User: The target is a DUF5611 domain-containing protein from Methanomicrobiales, and the binder is a nanobody. Both are numbered sequentially along the chain.
Target sequence: MQEYPIKRGLTKDLETRAVSELKNCFGVAPEKTGKGYRIAFGALKRLDVIIGAGGKTVTIDTESDLSATDVVIIDTNKRFRKFLDAVTGFSTKERVKRAKSAAEG
Starting nanobody: EVQLVESGGGLVQAGDSLRLSCTASGRIFSRRLIAWFRQAPGKEREFVSVILWSGAYTDYADSVRGRFSISADSAKNTVYLQMNSLKPEDTAVYYCAVQPHKTGLISLDEKDYDHWGQGTQVTVSS

Modelled complex:
Amino acid sequence: MQEYPIKRGLTKDLETRAVSELKNCFGVAPEKTGKGYRIAFGALKRLDVIIGAGGKTVTIDTESDLSATDVVIIDTNKRFRKFLDAVTGFSTKERVKRAKSAAEG
Amino acid sequence: EVQLVESGGGLVQAGDSLRLSCTASGRIFSRRLIAWFRQAPGKEREFVSVILWSGAYTDYADSVRGRFSISADSAKNTVYLQMNSLKPEDTAVYYCAVQPHKTGLISLDEKDYDHWGQGTQVTVSS
């Protein structure tokens, strides 16, 4: 389970954007859960997306399909990075850099 | 258990090349991803490069892209980092690490790697 900050200016529409980007990036409609939204796709038996208070964060929890091939893992990872980039407003490398800066602070 | 041993570090001059090796032993069959990280004095450990054991996927930090090349020899359970055109800012302890197979994603974040080598020092003089 990992929490990601949302770029300033993108917080108001987080939930709507998360739902639309799950459909856009993975091609599946998410199921509404008591904790947020859920899909299954590719190398992920479960991807849960939980909307943080005030739209300031999104929390991701996953369960892997251990039988997935390298081709499936690469494709799933590409779609997941695209999803997170669109939802958070930060690239994968920016998200890693920001997490390190927060840990230092 | 998985054990990782880095080797190939040393003292070189700017512009030189160096090849690092990371040899894995133990229960490596559950680990698809091997990465190199480095830590310079007084800095946080940072991602350098990652590879799937199959060789089907590689990625690099922007600061090393085009100069460093990662490869794997699955028959020897060894991953290599070829470092060309070395600069003083490449000076660091270089670590190899493995990511749990069960994550299902390819991470550049050190906290997603659960087994680490002891590191090998690379020093690049100006």
What does the site look like?

Reply: It is a mixed surface. Target helices present Asp70, Ile73, Ile74, Asn77, Phe80, Arg81, Lys93, Val96 and Ala99, while strands and loops add Gln2, Thr62, Ser64, Leu44, Leu66 and Ala68. Greasy patches therefore sit among charges of both signs. All structures and binding effects discussed here are computed by a structure prediction model, not measured. Each step edits the parent sequence, meaning the best design so far.

User: The first step combines leucine 52 to phenylalanine and serine 54 to phenylalanine, both in CDR2, with aspartate 112 to glycine in CDR3. What happens?

Reply: In the parent sequence, Leu52 lies against the target's Asp70 and Ile74, Ser54 hydrogen-bonds to Asp70, and Asp112 has no steady target contact. Together the edits are predicted to weaken binding, so the parent sequence stands. The model does not settle on a placement for the new side chains. One possible reason is that phenylalanine at 54 cannot replace serine's hydrogen bond.

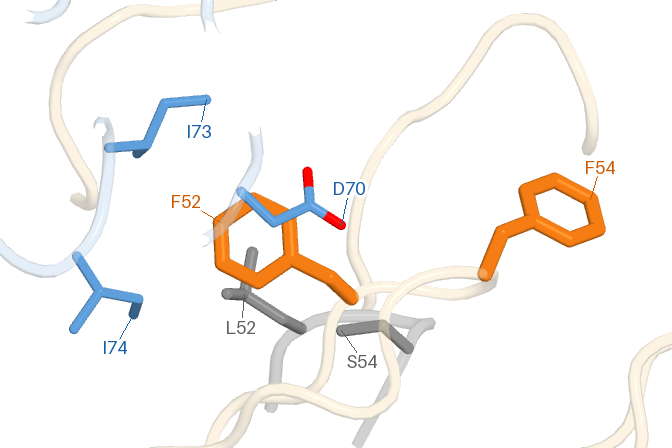
Leucine 52 to phenylalanine and serine 54 to phenylalanine near target Asp70, Ile73 and Ile74, with the old side chain gray, the new one orange and target residues blue. Only one of the repeated predictions is pictured each time, with dashes for its possible hydrogen bonds; the text goes by what most predictions agree on, which may be fewer bonds.

User: Next, aspartate 109 to leucine, in CDR3. The aspartate sits only loosely near the target's Gln2, Val96 and Ala99.

Reply: Predicted affinity increases by a large margin, and Leu109 joins the parent sequence. It now rests firmly against Gln2, Val96 and Ala99, and neighboring Leu108 gains contact with Val96. Leucine probably suits this spot because Val96 and Ala99 are nonpolar, whereas aspartate is charged.

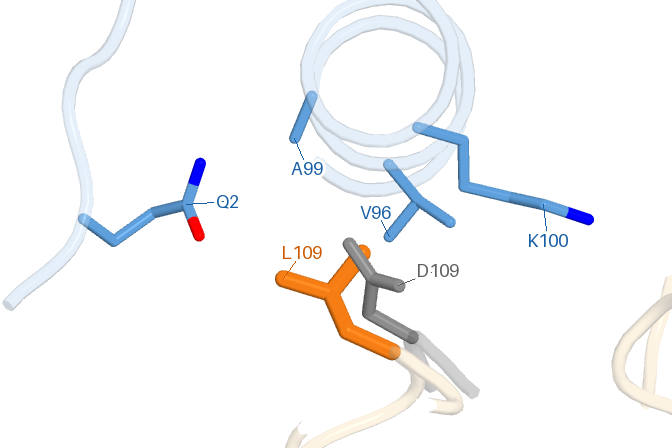
Aspartate 109 to leucine beside target Gln2, Val96, Ala99 and Lys100.

User: What about the neighbor, leucine 108 to valine? Leu108 touches Val96.

Reply: This edit is disfavored by the calculation and is not kept. Val108 still touches Val96, but Ile106 loses a backbone hydrogen bond to the target's Arg81. Valine branches right beside the backbone, and that shape may fit less well than leucine's.

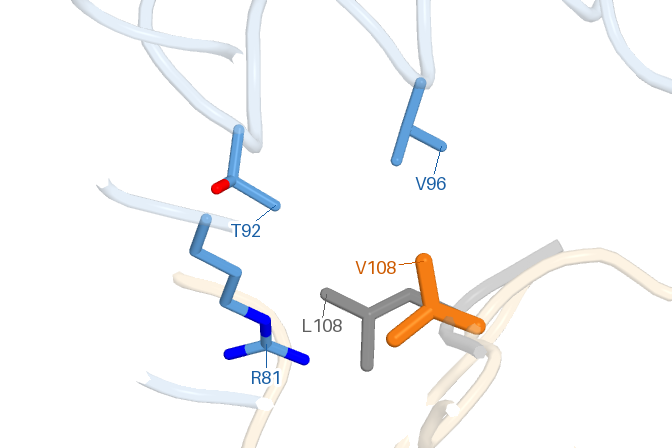
Leucine 108 to valine near target Arg81, Thr92 and Val96.

User: Now a pair: arginine 32 to histidine in CDR1 and serine 54 to alanine in CDR2.

Reply: Arg32 hydrogen-bonds to the backbone of the target's Ala68, forms a salt bridge with Asp70 and touches Ile73; Ser54 hydrogen-bonds to Asp70. The pair is expected to reduce affinity greatly, so neither edit is retained. His32 has no steady contact, Ala54 is only loosely near Asp70, and the salt bridge between Asp59 and the target's Arg81 also disappears. The likely cost is lost polar and charged pairing around Asp70, though the two edits cannot be separated.

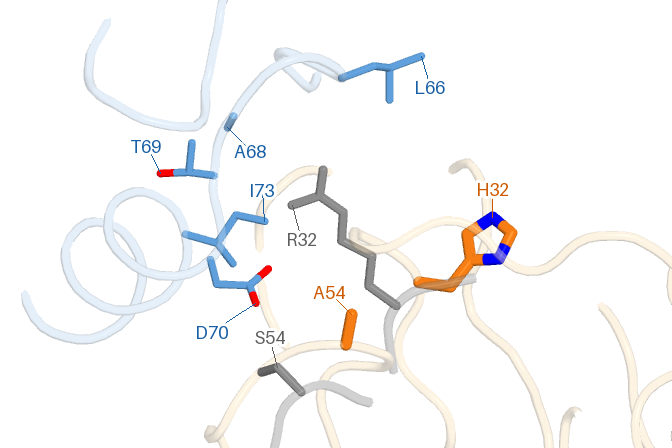
Arginine 32 to histidine and serine 54 to alanine near target Leu66, Ala68, Thr69, Asp70 and Ile73.

User: The next step has three edits: serine 54 to threonine, aspartate 59 to serine, and glycine 104 to glutamate.

Reply: Ser54 bonds to Asp70, Asp59 pairs with Arg81, and Gly104, in CDR3, lies loosely near Ala43, Leu44, Ser64 and Ile73. The predicted effect is strongly negative, and the parent sequence is unchanged. None of the new side chains is placed reliably, so there are no contacts to interpret. Uncharged serine at 59 cannot form a salt bridge with Arg81, which may be part of the loss.

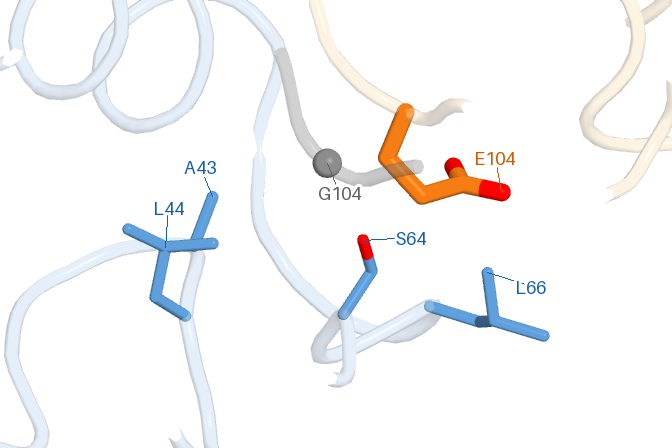
Glycine 104 to glutamate near target Ala43, Leu44, Ser64 and Leu66.

User: Another triple: isoleucine 28 to threonine in CDR1, with threonine 103 to serine and glycine 104 to leucine in CDR3.

Reply: Ile28 has no steady target contact, Thr103 makes a backbone hydrogen bond to Thr62, and Gly104 is only loosely near the surface. The set is predicted to strengthen binding, and all three edits carry forward. Leu104 now lies against Ser64, Leu66 and Ile73, with backbone hydrogen bonds to Ser64 and Asn77. Thr28 still touches nothing, and Ser103 sits loosely by Ser64. The new nonpolar contact at 104 is a plausible source of the gain, but this step doesn't isolate it.

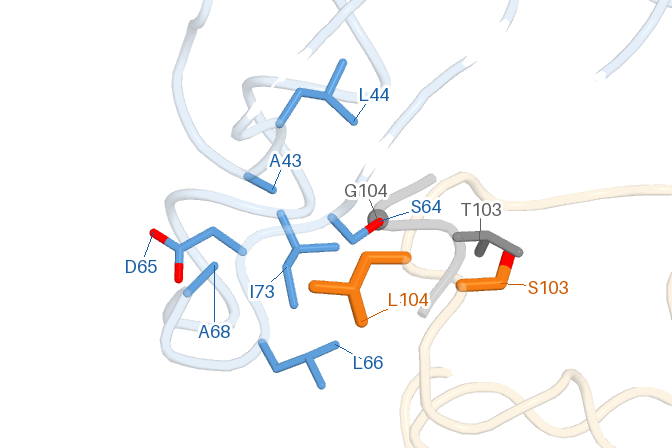
Threonine 103 to serine and glycine 104 to leucine near target Leu44, Ser64, Leu66, Ala68 and Ile73.

User: Then leucine 104 to isoleucine with leucine 109 to valine. Leu104 has the contacts you just described, and Leu109 touches Val96 and Ala99.

Reply: Predicted affinity decreases, so both leucines stay. Val109 keeps its two neighbors. Ile104 exchanges Leu66 for Ala43 and Leu44 and loses the backbone hydrogen bond to Ser64. Both replacements are still nonpolar, so side-chain shape may matter here as well as greasiness.

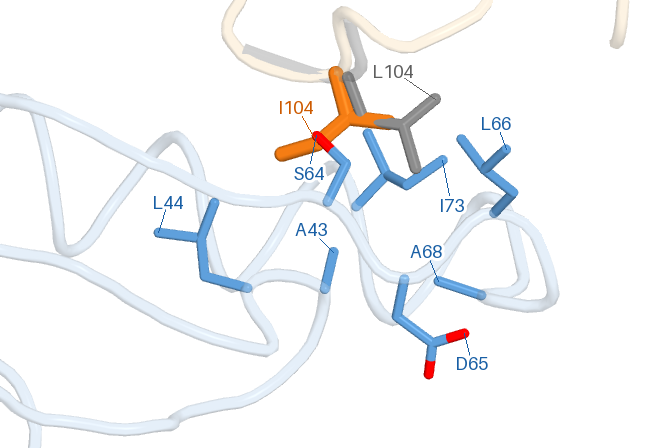
Leucine 104 to isoleucine near target Ala43, Leu44, Ser64, Leu66 and Ile73.

User: And serine 103 to threonine, leucine 104 to glycine and leucine 109 to aspartate, all together?

Reply: Ser103 is loosely near Ser64, while the two leucines hold the nonpolar contacts already named. The calculation disfavors this set heavily, and nothing is carried forward. Gly104 keeps only the backbone bond to Ser64, Asp109 is loosely near Gln2, and Leu108 loses Val96. Removing two nonpolar side chains from a largely nonpolar surface probably explains much of the drop.

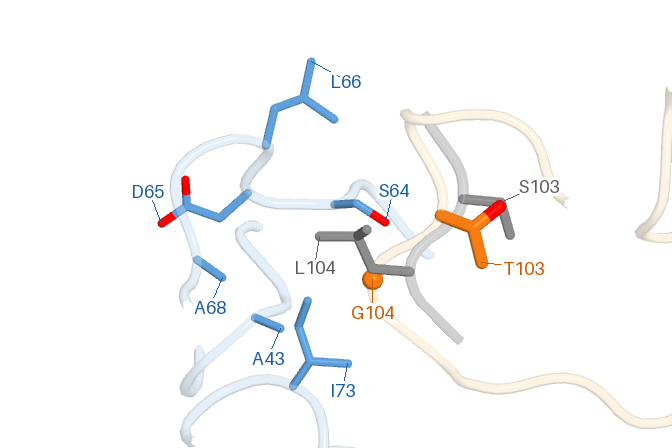
Serine 103 to threonine and leucine 104 to glycine near target Ala43, Ser64, Leu66, Ala68 and Ile73.

User: Next, serine 103 to leucine and leucine 105 to asparagine. Leu105 touches Leu44, Thr62 and Phe80.

Reply: The pair is expected to reduce affinity by a wide margin, and the parent sequence remains as it is. The model gives no dependable position for either new side chain. Polar asparagine is likely a poor partner for Leu44 and Phe80, but the effect of Leu103 can't be told apart from it.

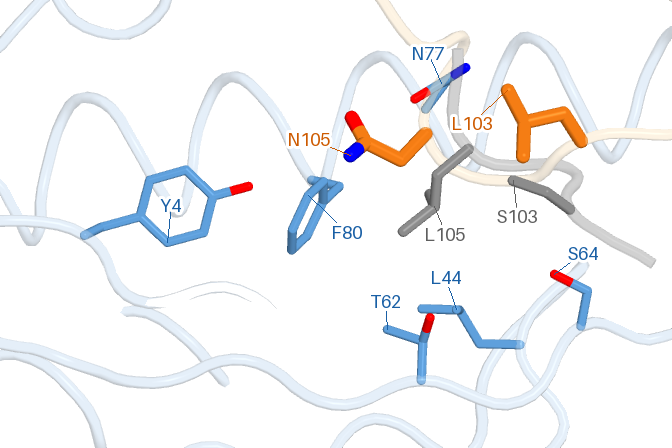
Serine 103 to leucine and leucine 105 to asparagine near target Leu44, Thr62, Ser64, Asn77 and Phe80.

User: How about leucine 104 to phenylalanine with leucine 108 to lysine? Leu108 still touches Val96.

Reply: Binding is predicted to weaken, and both edits are dropped. Phe104 actually reaches more residues, touching Ala43, Ser64, Leu66, Ala68 and Ile73, and keeps both backbone hydrogen bonds. Lys108, however, is only loosely near Val96, perhaps because a charged side chain matches that nonpolar neighbor poorly. The step can't show which edit costs more.

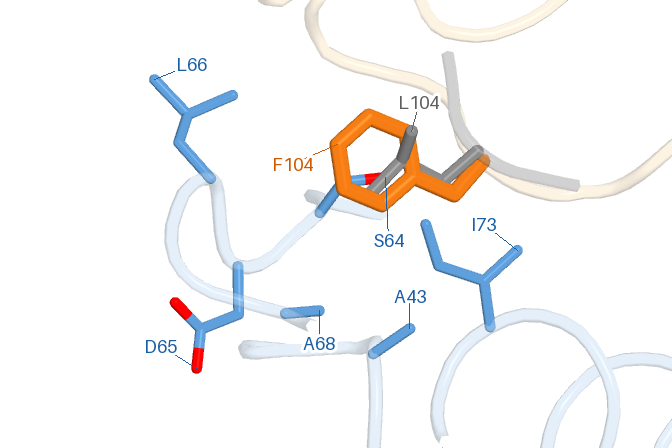
Leucine 104 to phenylalanine near target Ala43, Ser64, Leu66, Ala68 and Ile73.

User: Now leucine 33 to isoleucine in CDR1 and threonine 58 to proline in CDR2. Neither old residue has a steady target contact.

Reply: The predicted effect is positive, and both edits enter the parent sequence. The new residues don't touch the target either. Nearby, Tyr57 gains contact with Lys78 but loses its hydrogen bond to Arg81, and Leu105 loses Thr62. These contacts do not explain the gain.

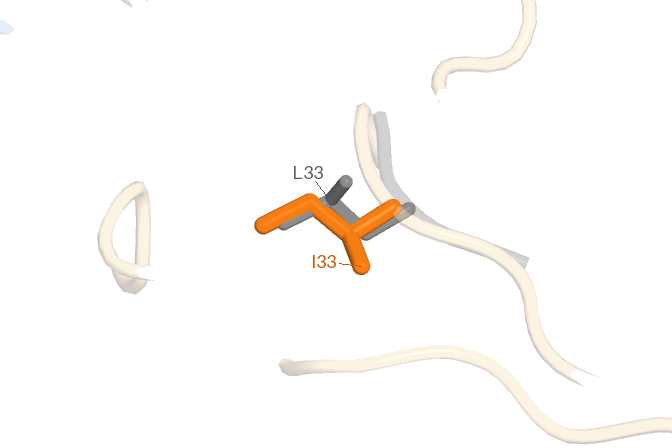
Leucine 33 to isoleucine, with no target residue close enough to be drawn.

User: Back to position 108: leucine to isoleucine. The leucine now touches Thr92 and Val96.

Reply: It is disfavored by the calculation, so Leu108 stays. Ile108 touches the same two residues, but Arg45 loses its backbone hydrogen bond to Lys100. Isoleucine is as large as leucine, so size alone is not the issue; like valine, it branches beside the backbone, which may be what fits poorly.

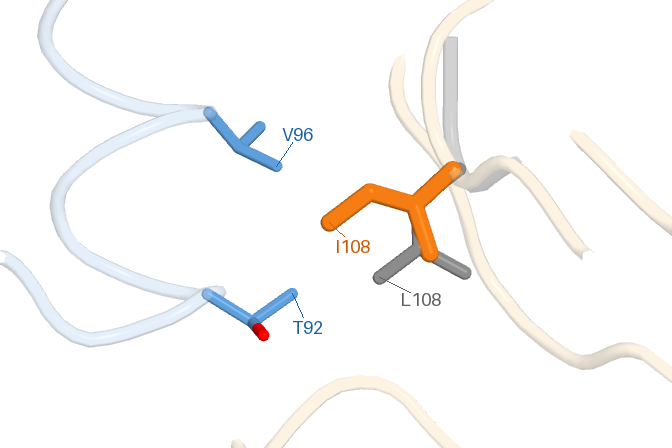
Leucine 108 to isoleucine near target Thr92 and Val96.

User: Next, arginine 32 to tyrosine and tyrosine 57 to aspartate.

Reply: Arg32 now hydrogen-bonds to the backbone of Ala68, and Tyr57 touches Ile74 and Lys78. Predicted affinity decreases, and neither edit is kept. Tyr32 finds no steady contact and Asp57 keeps only Ile74. The Asp59 salt bridge with Arg81 is lost too. Losing arginine's polar contact probably contributes, but its share is unclear.

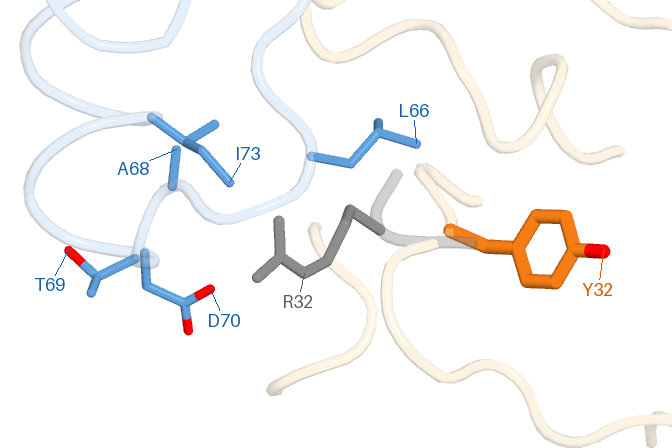
Arginine 32 to tyrosine near target Leu66, Ala68, Thr69, Asp70 and Ile73.

User: What if three CDR3 positions become aromatic: serine 103 to phenylalanine, leucine 104 to tyrosine and leucine 108 to tyrosine?

Reply: Ser103 is loosely placed by Ser64, while the leucines make the nonpolar contacts described earlier. The trio is predicted to weaken binding severely, leaving the parent sequence unchanged. Yet Tyr104 keeps its predecessor's contacts and adds Ala68, and Tyr108 adds a hydrogen bond to Arg81. The contacts don't account for the loss; crowding by three bulky rings is only a possibility.

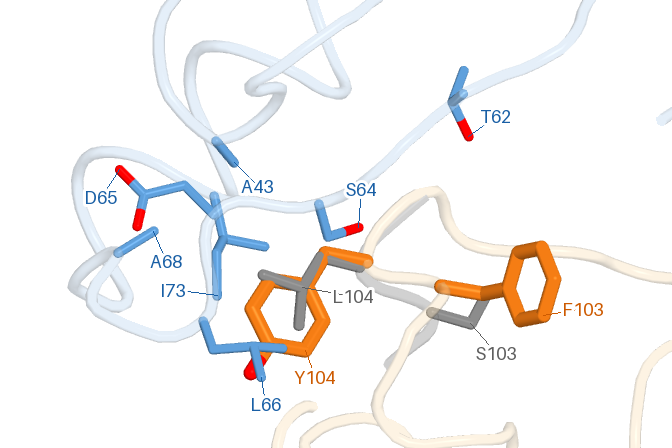
Serine 103 to phenylalanine and leucine 104 to tyrosine near target Thr62, Ser64, Leu66, Ala68 and Ile73.

User: Then serine 54 to aspartate alone. Ser54 hydrogen-bonds to Asp70.

Reply: A large drop in affinity is expected, and Ser54 remains. Asp54 places a negative charge close to Asp70, so repulsion is the likely reason. Arg31 gains a salt bridge with Asp70, but that does not rescue the prediction.

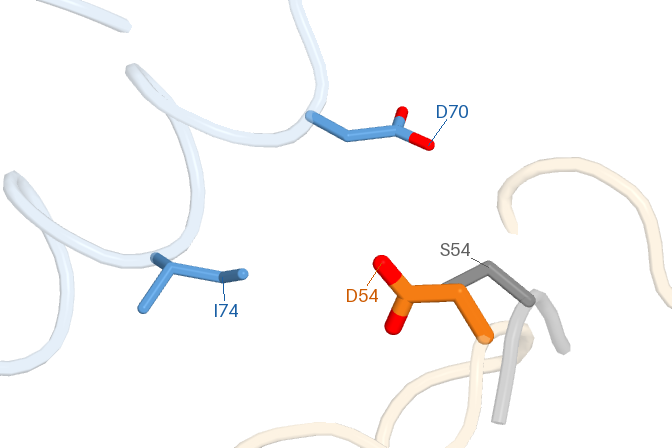
Serine 54 to aspartate near target Asp70 and Ile74.

User: And leucine 105 to tyrosine, where the leucine touches Leu44 and Phe80?

Reply: This edit is predicted to weaken binding and is not adopted. Tyr105 keeps Phe80 but loses Leu44, and Leu52 loses Ile73, despite a new backbone hydrogen bond from Ile106 to Arg81. Tyrosine's bulk and polar hydroxyl may suit this nonpolar spot less well.

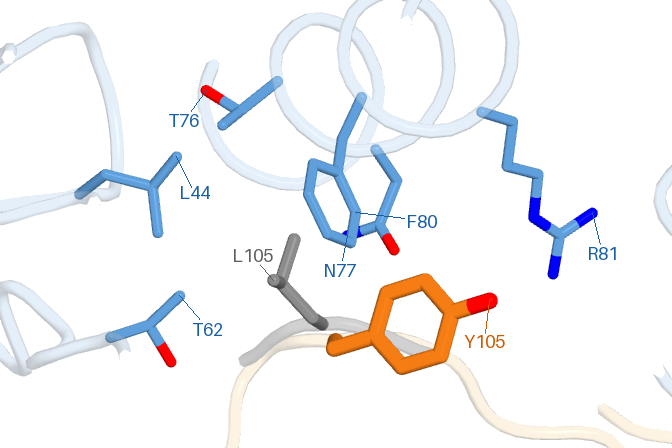
Leucine 105 to tyrosine near target Leu44, Thr62, Asn77, Phe80 and Arg81.

User: Which design is the overall best, then?

Reply: It is the parent sequence carrying threonine 28, isoleucine 33, proline 58, serine 103, leucine 104 and leucine 109. Its predicted affinity is far above the starting nanobody's.
Final sequence: EVQLVESGGGLVQAGDSLRLSCTASGRTFSRRIIAWFRQAPGKEREFVSVILWSGAYPDYADSVRGRFSISADSAKNTVYLQMNSLKPEDTAVYYCAVQPHKSLLISLLEKDYDHWGQGTQVTVSS

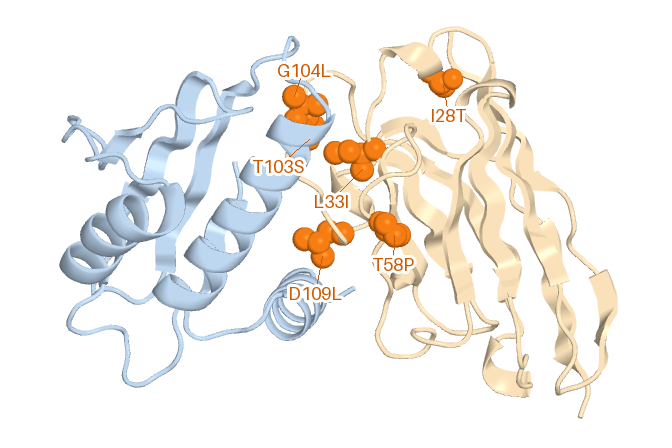
The whole final complex, with the target pale blue, the binder pale orange and the side chains that differ from the start shown as orange spheres.

User: So what does this target want from a binder?

Reply: The predictions favor a nonpolar CDR3 ridge. Leucine at 109 has the clearest support, since replacing aspartate there was tested alone. Leucine is also favored at 108, where valine and isoleucine each do worse alone, and at 105, where tyrosine does. At 104 leucine looks best, but every test there came with other edits.

Around that ridge, the target's charges want matching partners. Position 54 favors a small side chain that can hydrogen-bond to Asp70, and the calculation clearly disfavors a negative charge there. Arginine at 32 and aspartate at 59, facing Arg81, look valuable, though they were only changed in combinations. Asp62, which pairs with Lys93, was never varied.

What to avoid is charge or extra polarity against Leu44, Phe80, Val96 and Ala99, and the assumption that more contacts mean better predicted binding. Residues that don't touch the target, such as 33 and 58, can still matter, for reasons the contacts leave open.